A lone histidine sits among the helical residues that make up most of this binding site, alongside leucines, a run of charged side chains and a serine-containing loop. The target is a DUF1987 domain-containing protein from Bacteroidota, possibly one domain of it, and the binder is a nanobody. All structures and binding effects described here come from computation, not from measurement.

Target: MDDLFLKKTFNSPEVEFLADTGELSMAGRSIPEDPGEFYDRLIEWIKDYFVNPANKTVLSIKLEYINSGSSKYLLELLRIMKINHENGKQVHVKWYFEDGDESIQELGQHYEQTVQLPFEHIEYS

Starting nanobody: QVQLQESGGGLVQAGGSLRLSCAASGSLADFDYVGWYRQAPGKQREFVAISTDTYTDYAGSVKGRFTISRDNAKNTVYLQMNSLEPEDTAVYYCNVFKDLKLYWGQGTQVTVSA

Predicted starting complex, target first:
């Protein structure tokens, strides 16, 4: 299965999903004009990946900003992680938030409560 | 600023049904997603149901028994709860997500007797 790499733009995060290691990362700003078009590619990759995943999957999310349209798709991606975790796959989430960014911090807490995955909340400066 | 008011809680026997309502001060079309959560005494608040414009989802413990729905004309979110069990006893909270903010109601008590 091929890795997924998407270049960072002003409106979309860098994406690096490494199938062999299970290291999945997103970083940047998520304000794409068509959030469905952007996130559907990630969601379909994640579904295919979990057919034969790495021993441990770690999803790292480091978003400077996310718009409302993106937040529901990111939740959908996390629900796929949840389903696989409930089926015995080892899944962890690293949620990064900048010091003082209460909105991103609270969104991560909300996602954790909703999907019930192991989250690590990581403050950076 | 969004205000939410839950109603429809009460005492019901096991196997019974209740319909919870959550009236919102803004238009439901302006919310990115809406949801229901519950908290039993001495436990953490837990997910019950969520609805977006593209999907719904439920906690495994309530799937098939509970249904989230919306009435945009009344700006009201509903939770239809069927086949209630004593383990469903909790304070039920609705929430909405708008502009990267979570807004919560004050909660409505649901008590299911054996």
């Amino acid at each position: 299965m091929d890795d997924l790499f998407l270049k960072k733009t002003f409106n979309s995060p860098e994406v690096e999903f490494l199938a062999d290691t299970g290291e999945l990362s997103m970083a940047g700003r998520s304000i794409p004009e068509d959030p469905g078009e952007f996130y559907d590619r990630l969601i379909e990759w994640i579904k295919d990946y979990f057919v034969n995943p790495a021993n441990k999957t770690v999803l790292s999310i480091k978003l400077e900003y996310i718009n409302s349209g993106s937040s529901k798709y990111l939740l959908e991606l996390l629900r796929i992680m949840k389903i696989n975790h409930e089926n015995g796959k080892q899944v962890h989430v690293k949620w990064y938030f900048e010091d003082g960014d209460e909105s991103i911090q609270e969104l991560g807490q909300h996602y954790e409560q909703t999907v019930q995955l192991p989250f690590e909340h990581i403050e950076y400066s | 600023q969004v205000q939410l008011q839950e109603s429809g809680g009460g005492l019901v026997q096991a196997g019974g049904s209740l319909r919870l309502s959550c009236a919102a001060s803004g238009s439901l079309a302006d919310f990115d997603y809406v949801g229901w959560y519950r908290q039993a005494p001495g436990k953490q608040r837990e997910f019950v149901a969520i609805s977006t414009d593209t999907y719904t989802d439920y906690a495994g413990s309530v799937k098939g028994r509970f249904t989230i729905s919306r009435d945009n004309a009344k700006n009201t979110v509903y939770l239809q709860m069927n086949s209630l069990e004593p383990e469903d006893t909790a304070v039920y909270y609705c929430n909405v997500f708008k502009d990267l903010k979570l807004y919560w109601g004050q909660g409505t008590q649901v008590t299911v007797s054996a």

Residues are numbered sequentially along each chain, not by an antibody scheme. At the start, the nanobody's Tyr33, Tyr37 and Leu102 gather around that histidine, the target's His110. CDR2 lies along the helix carrying the target's Lys72, Glu76 and Arg79, while CDR3 reaches the loop at Tyr65 and Ile66. Every substitution is made in the nanobody, and each trial is compared with the baseline, the best design up to that point.

Problem: What does Asp32Thr + Asp99His, removing an acid from both CDR1 and CDR3, do?

Solution: The variant ranks about level with the baseline and is not kept. Asp32 hydrogen-bonds to the target's Ser68, whereas threonine only grazes that region. Asp99 hardly reaches Ser68, and histidine finds no stable partner. New contacts elsewhere, including a hydrogen bond from Tyr37 to the target's His110, may offset the loss.

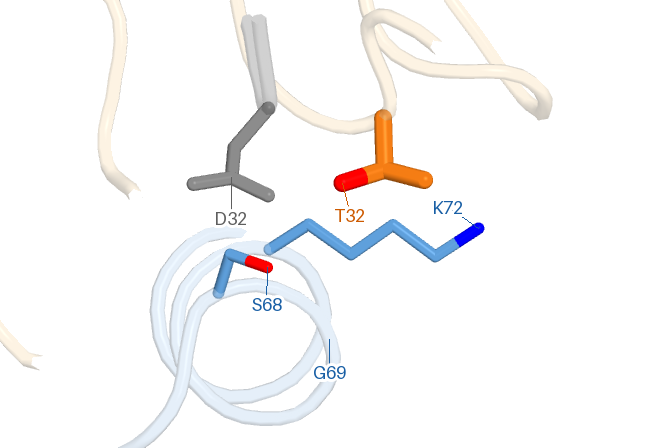
Asp32Thr near the target's Ser68, Gly69 and Lys72, with the old side chain in gray, the new one in orange and target residues in blue. Throughout, dashed lines are the polar contacts of just the one model drawn; the description keeps to bonds found in a majority of the models.

Problem: How does CDR2 respond to Ile50Pro + Tyr55Gln?

Solution: Predicted affinity decreases sharply, and the pair is dropped. Originally, Ile50 brushes the target's Leu75, and Tyr55 rests on Glu76 and Arg79 while hydrogen-bonding to the Lys72 backbone. The variant has no reliably modelled binding mode. Proline may distort the backbone and glutamine gives up a broad ring, but their effects cannot be separated.

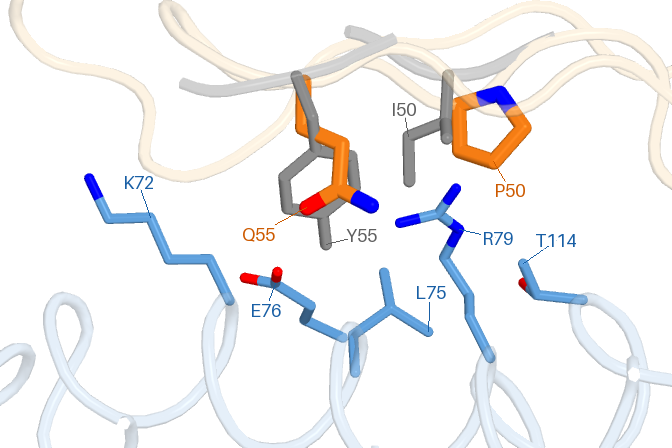
Ile50Pro + Tyr55Gln laid onto the earlier design's pose, with the target's Lys72, Leu75, Glu76, Arg79 and Thr114.

Problem: What comes of Leu100Gln in CDR3?

Solution: It ranks higher and becomes the baseline. Leucine simply leans on the target's Tyr65 and Ile66. Glutamine still touches Tyr65, and its amide hydrogen-bonds to the Ile66 backbone. Elsewhere, Asp32 gains a salt bridge to the target's Lys72 and contacts with the target's Gln113 fall away, so the benefit may not be purely local.

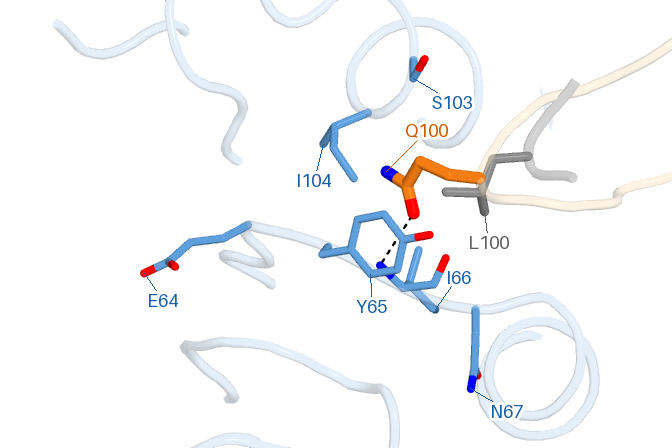
Leu100Gln beside the target's Tyr65, Ile66, Ser103 and Ile104.

Problem: What is the effect of Tyr55Phe + Phe97Leu, in CDR2 and CDR3?

Solution: Predicted affinity increases, and both are carried forward. Without the hydroxyl, Phe55 loses the hydrogen bond to the target's Lys72 backbone, but it stays on Glu76 and Arg79 and adds Leu75, a natural partner for a nonpolar ring. Leu97 keeps the target's Leu107 while giving up Ser68 and Ser71, and Asp32 now lies against Ser71, though its salt bridge is gone. Neither substitution is tested alone, so the gain belongs to the pair.

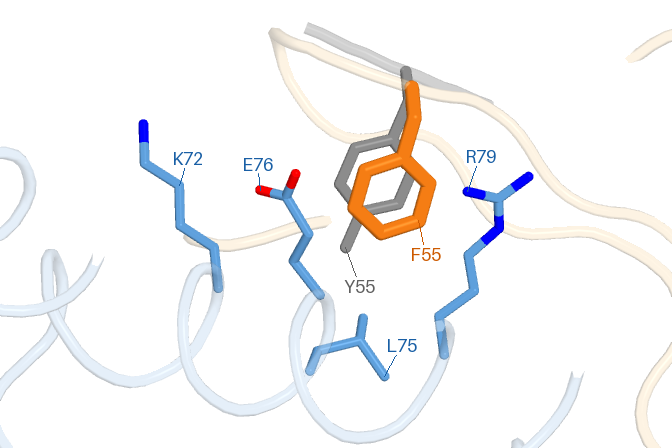
Tyr55Phe with the target's Lys72, Leu75, Glu76 and Arg79.

Problem: How does Thr54Arg in CDR2 fare?

Solution: The design ranks higher, so Arg54 joins the baseline. Threonine scarcely reaches the target's Glu76. Arginine forms salt bridges with Asp40 and Glu76 and lies against Tyr73. Its length and positive charge probably let it use an acidic patch that threonine leaves almost untouched.

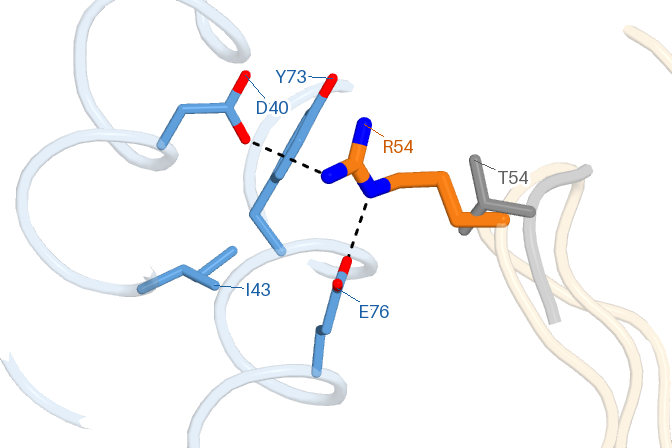
Thr54Arg among the target's Asp40, Ile43, Tyr73 and Glu76.

Problem: What happens with Gln100Tyr in CDR3?

Solution: Predicted affinity decreases, and glutamine stays. Tyrosine touches the target's Ile66 and Ser103, but loses glutamine's contacts with Tyr65 and Ile104 and its hydrogen bond to the Ile66 backbone. Neighbouring Asp99 also loses a hydrogen bond to the target's Ser68 backbone. A bulky, rigid ring seems to fit this spot poorly.

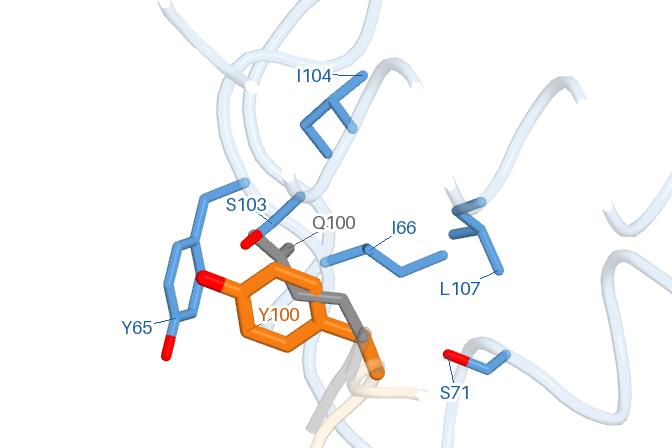
Gln100Tyr with the target's Tyr65, Ile66, Ser71, Ser103, Ile104 and Leu107.

Problem: What does Tyr33Trp do in CDR1?

Solution: It raises predicted affinity and enters the baseline. Tyr33 lies against the target's Leu75 and His110 and hydrogen-bonds to the histidine. Tryptophan gives up that bond but extends the packing to Ser71 and Tyr111, while the nanobody's Asn95 picks up a hydrogen bond to His110. The wider ring probably fills the space between the helices more completely.

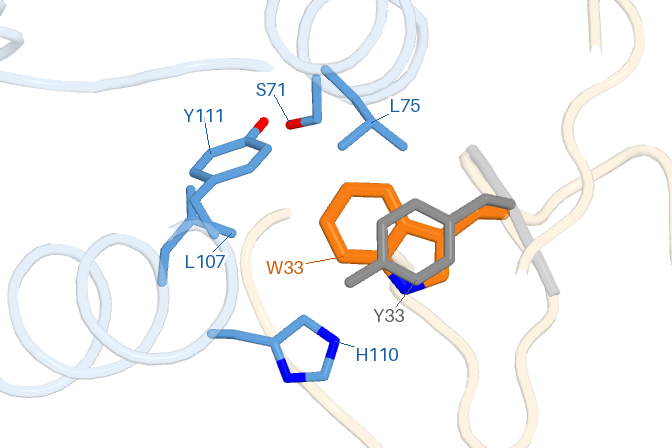
Tyr33Trp amid the target's Ser71, Leu75, Leu107, His110 and Tyr111.

Problem: How does Asp57Thr in CDR2 compare?

Solution: This variant ranks lower and is set aside. Aspartate forms salt bridges with the target's Arg79 and Lys82. Threonine still touches Arg79 but has no charge to pair with either. Losing that attraction is the likely cost, although Arg54 also packs less closely against the target's Glu76.

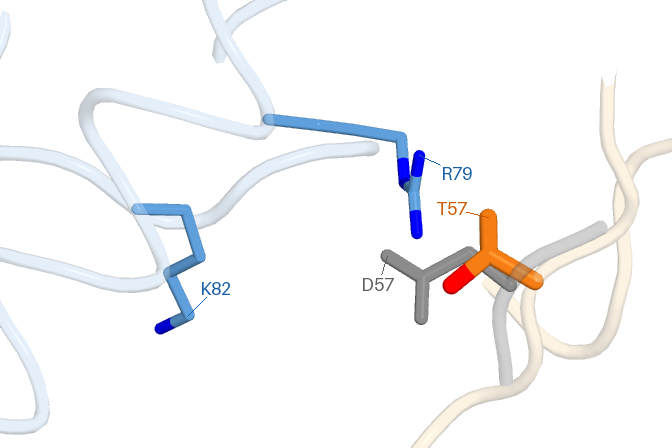
Asp57Thr facing the target's Arg79 and Lys82.

Problem: What follows from Thr56Gly in CDR2?

Solution: Predicted affinity is essentially unchanged, and the baseline stands. Threonine and glycine both merely skim the target's Arg79, so removing the side chain takes little from the interface.

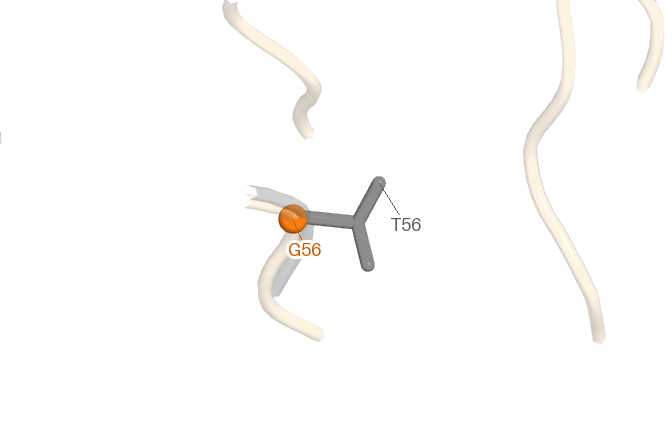
Thr56Gly, with no target residue close enough to be drawn.

Problem: And Asp30Asn, in CDR1?

Solution: The ranking holds steady, so Asp30 remains. Acid and amide alike make only glancing contact with the target's Ser68, which suggests that the charge does little here.

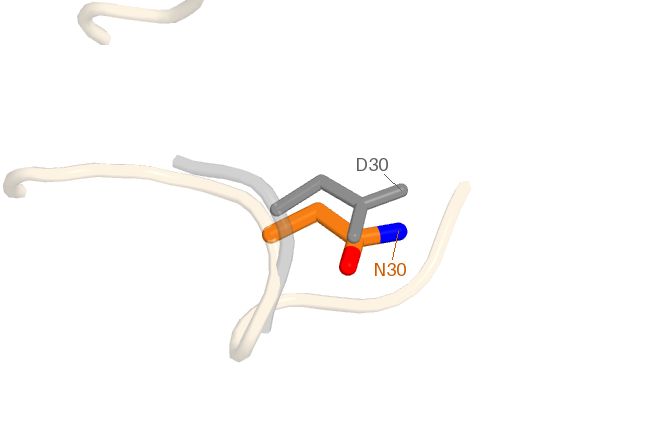
Asp30Asn, with no target residue near enough to show.

Problem: What does Gln100Leu, restoring the original CDR3 residue, do in the present design?

Solution: It ranks about the same, and Gln100 is retained. Leucine rests on the target's Ile66 but lacks glutamine's backbone hydrogen bond and its contacts with Tyr65 and Ile104. Asp32 also rearranges its hydrogen bonds around the target's Ser71. The contacts do not explain the tie. Glutamine's earlier advantage apparently depends on the surrounding design, so its hydrogen bond cannot be called essential.

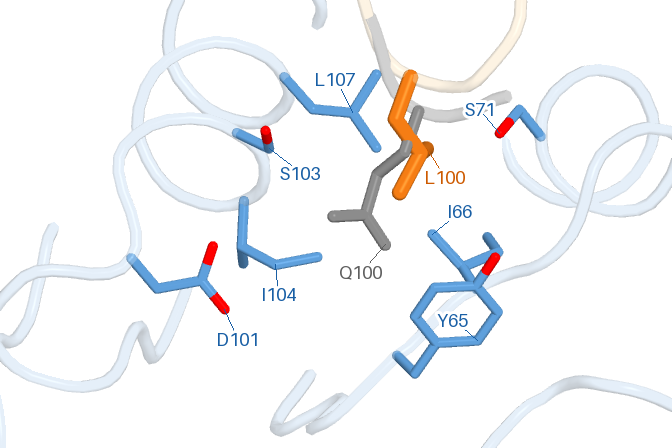
Gln100Leu with the target's Tyr65, Ile66, Ser71, Ser103, Ile104 and Leu107.

Problem: Where does Thr52Phe + Asp57Asn in CDR2 lead?

Solution: The design ranks far lower and is discarded. The nanobody shifts on the target. Where Thr52 touches Lys72, phenylalanine spreads over Ser71, Lys72 and Leu75. Asn57 leaves the target's Arg79 and Lys82 for Gln113, Thr114 and Gln116, and Asp32 loses its hydrogen bonds to the Gly69 and Ser71 backbone. Added bulk and lost charge could each contribute, and the new contacts evidently do not compensate.

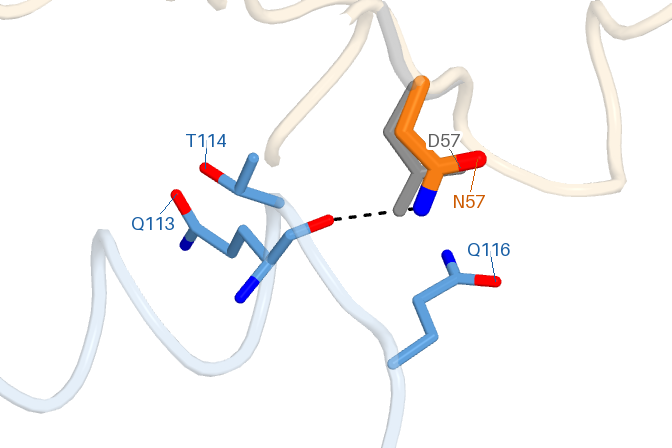
Asp57Asn with the target's Gln113, Thr114 and Gln116, the old binder laid onto the new pose.

Problem: What about Thr56Glu in CDR2?

Solution: Predicted affinity stays much the same, and threonine is kept. Although the target's Arg79 is nearby, glutamate only brushes it, as threonine does, and forms no salt bridge. An opposite charge in the neighbourhood is not enough by itself.

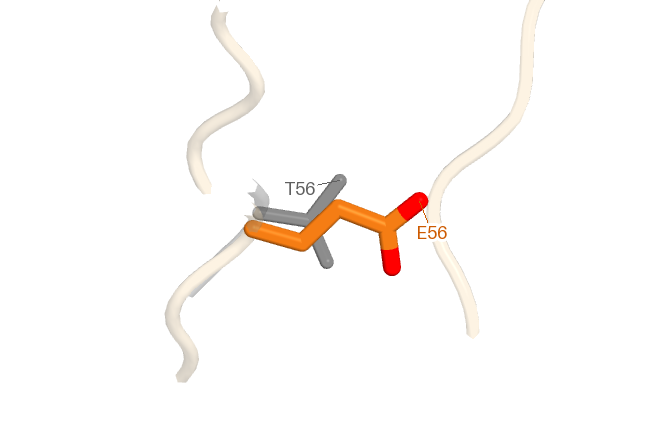
Thr56Glu, with no target residue within drawing distance.

Problem: How does Arg54Lys + Asp99Leu, in CDR2 and CDR3, perform?

Solution: Predicted affinity decreases, and neither is adopted. Lysine keeps the salt bridge to the target's Glu76 and the contact with Tyr73, but misses Asp40. Asp99 by now hydrogen-bonds to the target's Ser68, which leucine hardly touches. Either loss could account for the decline.

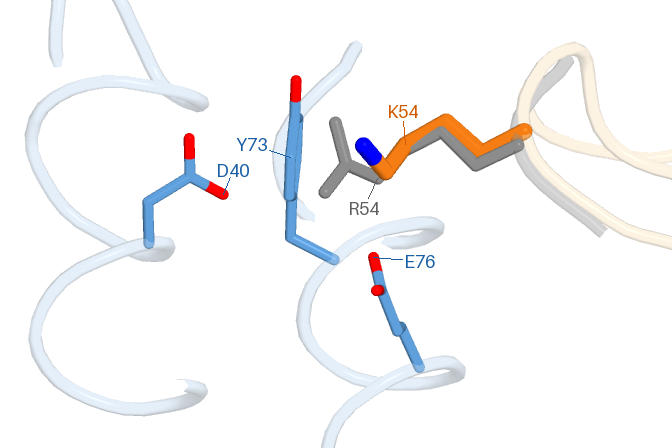
Arg54Lys with the target's Asp40, Tyr73 and Glu76.

Problem: What is the result of Lys98Gln in CDR3?

Solution: The variant ties with the baseline, which stays in place. Both side chains sit at the fringe of the target's Ser68. Asp99 gains a hydrogen bond to the Ser68 backbone, with no clear effect on the ranking.

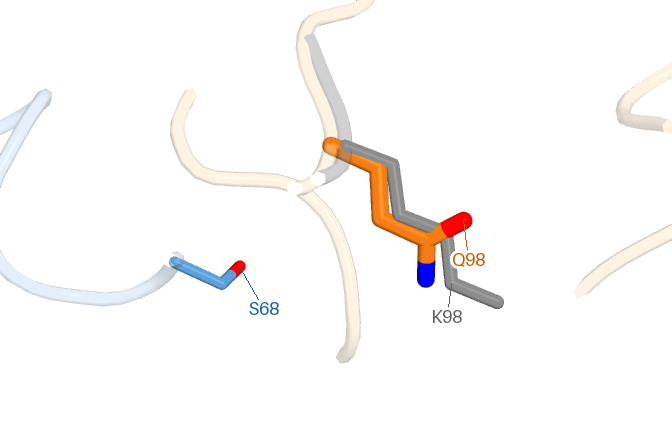
Lys98Gln near the target's Ser68.

Problem: What does Thr56Pro do to CDR2?

Solution: The ranking hardly moves, and the substitution is not kept. Proline, like threonine, only grazes the target's Arg79. The loop appears to tolerate even a constrained backbone at this position.

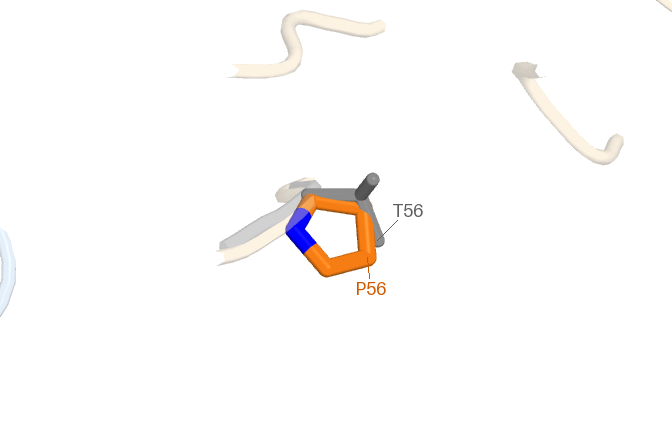
Thr56Pro, with no target residue close enough to appear.

The best design overall carries Tyr33Trp + Thr54Arg + Tyr55Phe + Phe97Leu + Leu100Gln. It ranks far higher than the starting nanobody, and its interface is predicted with confidence.

Final nanobody: QVQLQESGGGLVQAGGSLRLSCAASGSLADFDWVGWYRQAPGKQREFVAISTDRFTDYAGSVKGRFTISRDNAKNTVYLQMNSLEPEDTAVYYCNVLKDQKLYWGQGTQVTVSA

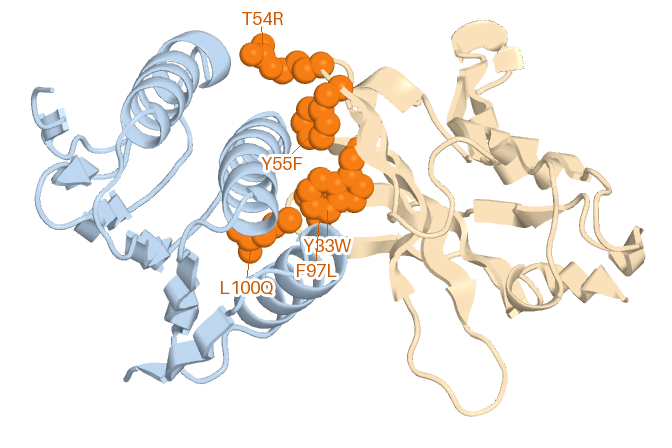
The whole final complex, with the target in pale blue, the nanobody in pale orange and the side chains that differ from the start as orange spheres.

For this target, the predictions favor a nonpolar centre bordered by matched charges. Nanobody position 33 prefers a broad tryptophan ring against the target's Leu75, His110 and Tyr111. Phe55 on the target's Leu75 and Leu97 on its Leu107 are favored as a pair. The charged border is best served by arginine at 54, reaching the target's Asp40 and Glu76, and aspartate at 57, facing Arg79 and Lys82. Unchanged nanobody residues complete the modelled interface: Asp53 pairs with the target's Lys72, Tyr37 and Asn95 hydrogen-bond to His110, and Asp32 and Asp99 engage the stretch around Ser68.

Position 100 accepts glutamine or leucine in the improved design, while the peripheral positions 30, 56 and 98 are indifferent to the substitutions tried. The predictions argue against tyrosine at 100, against removing the charge at 57, and against the combinations Arg54Lys + Asp99Leu and, most strongly, Ile50Pro + Tyr55Gln and Thr52Phe + Asp57Asn.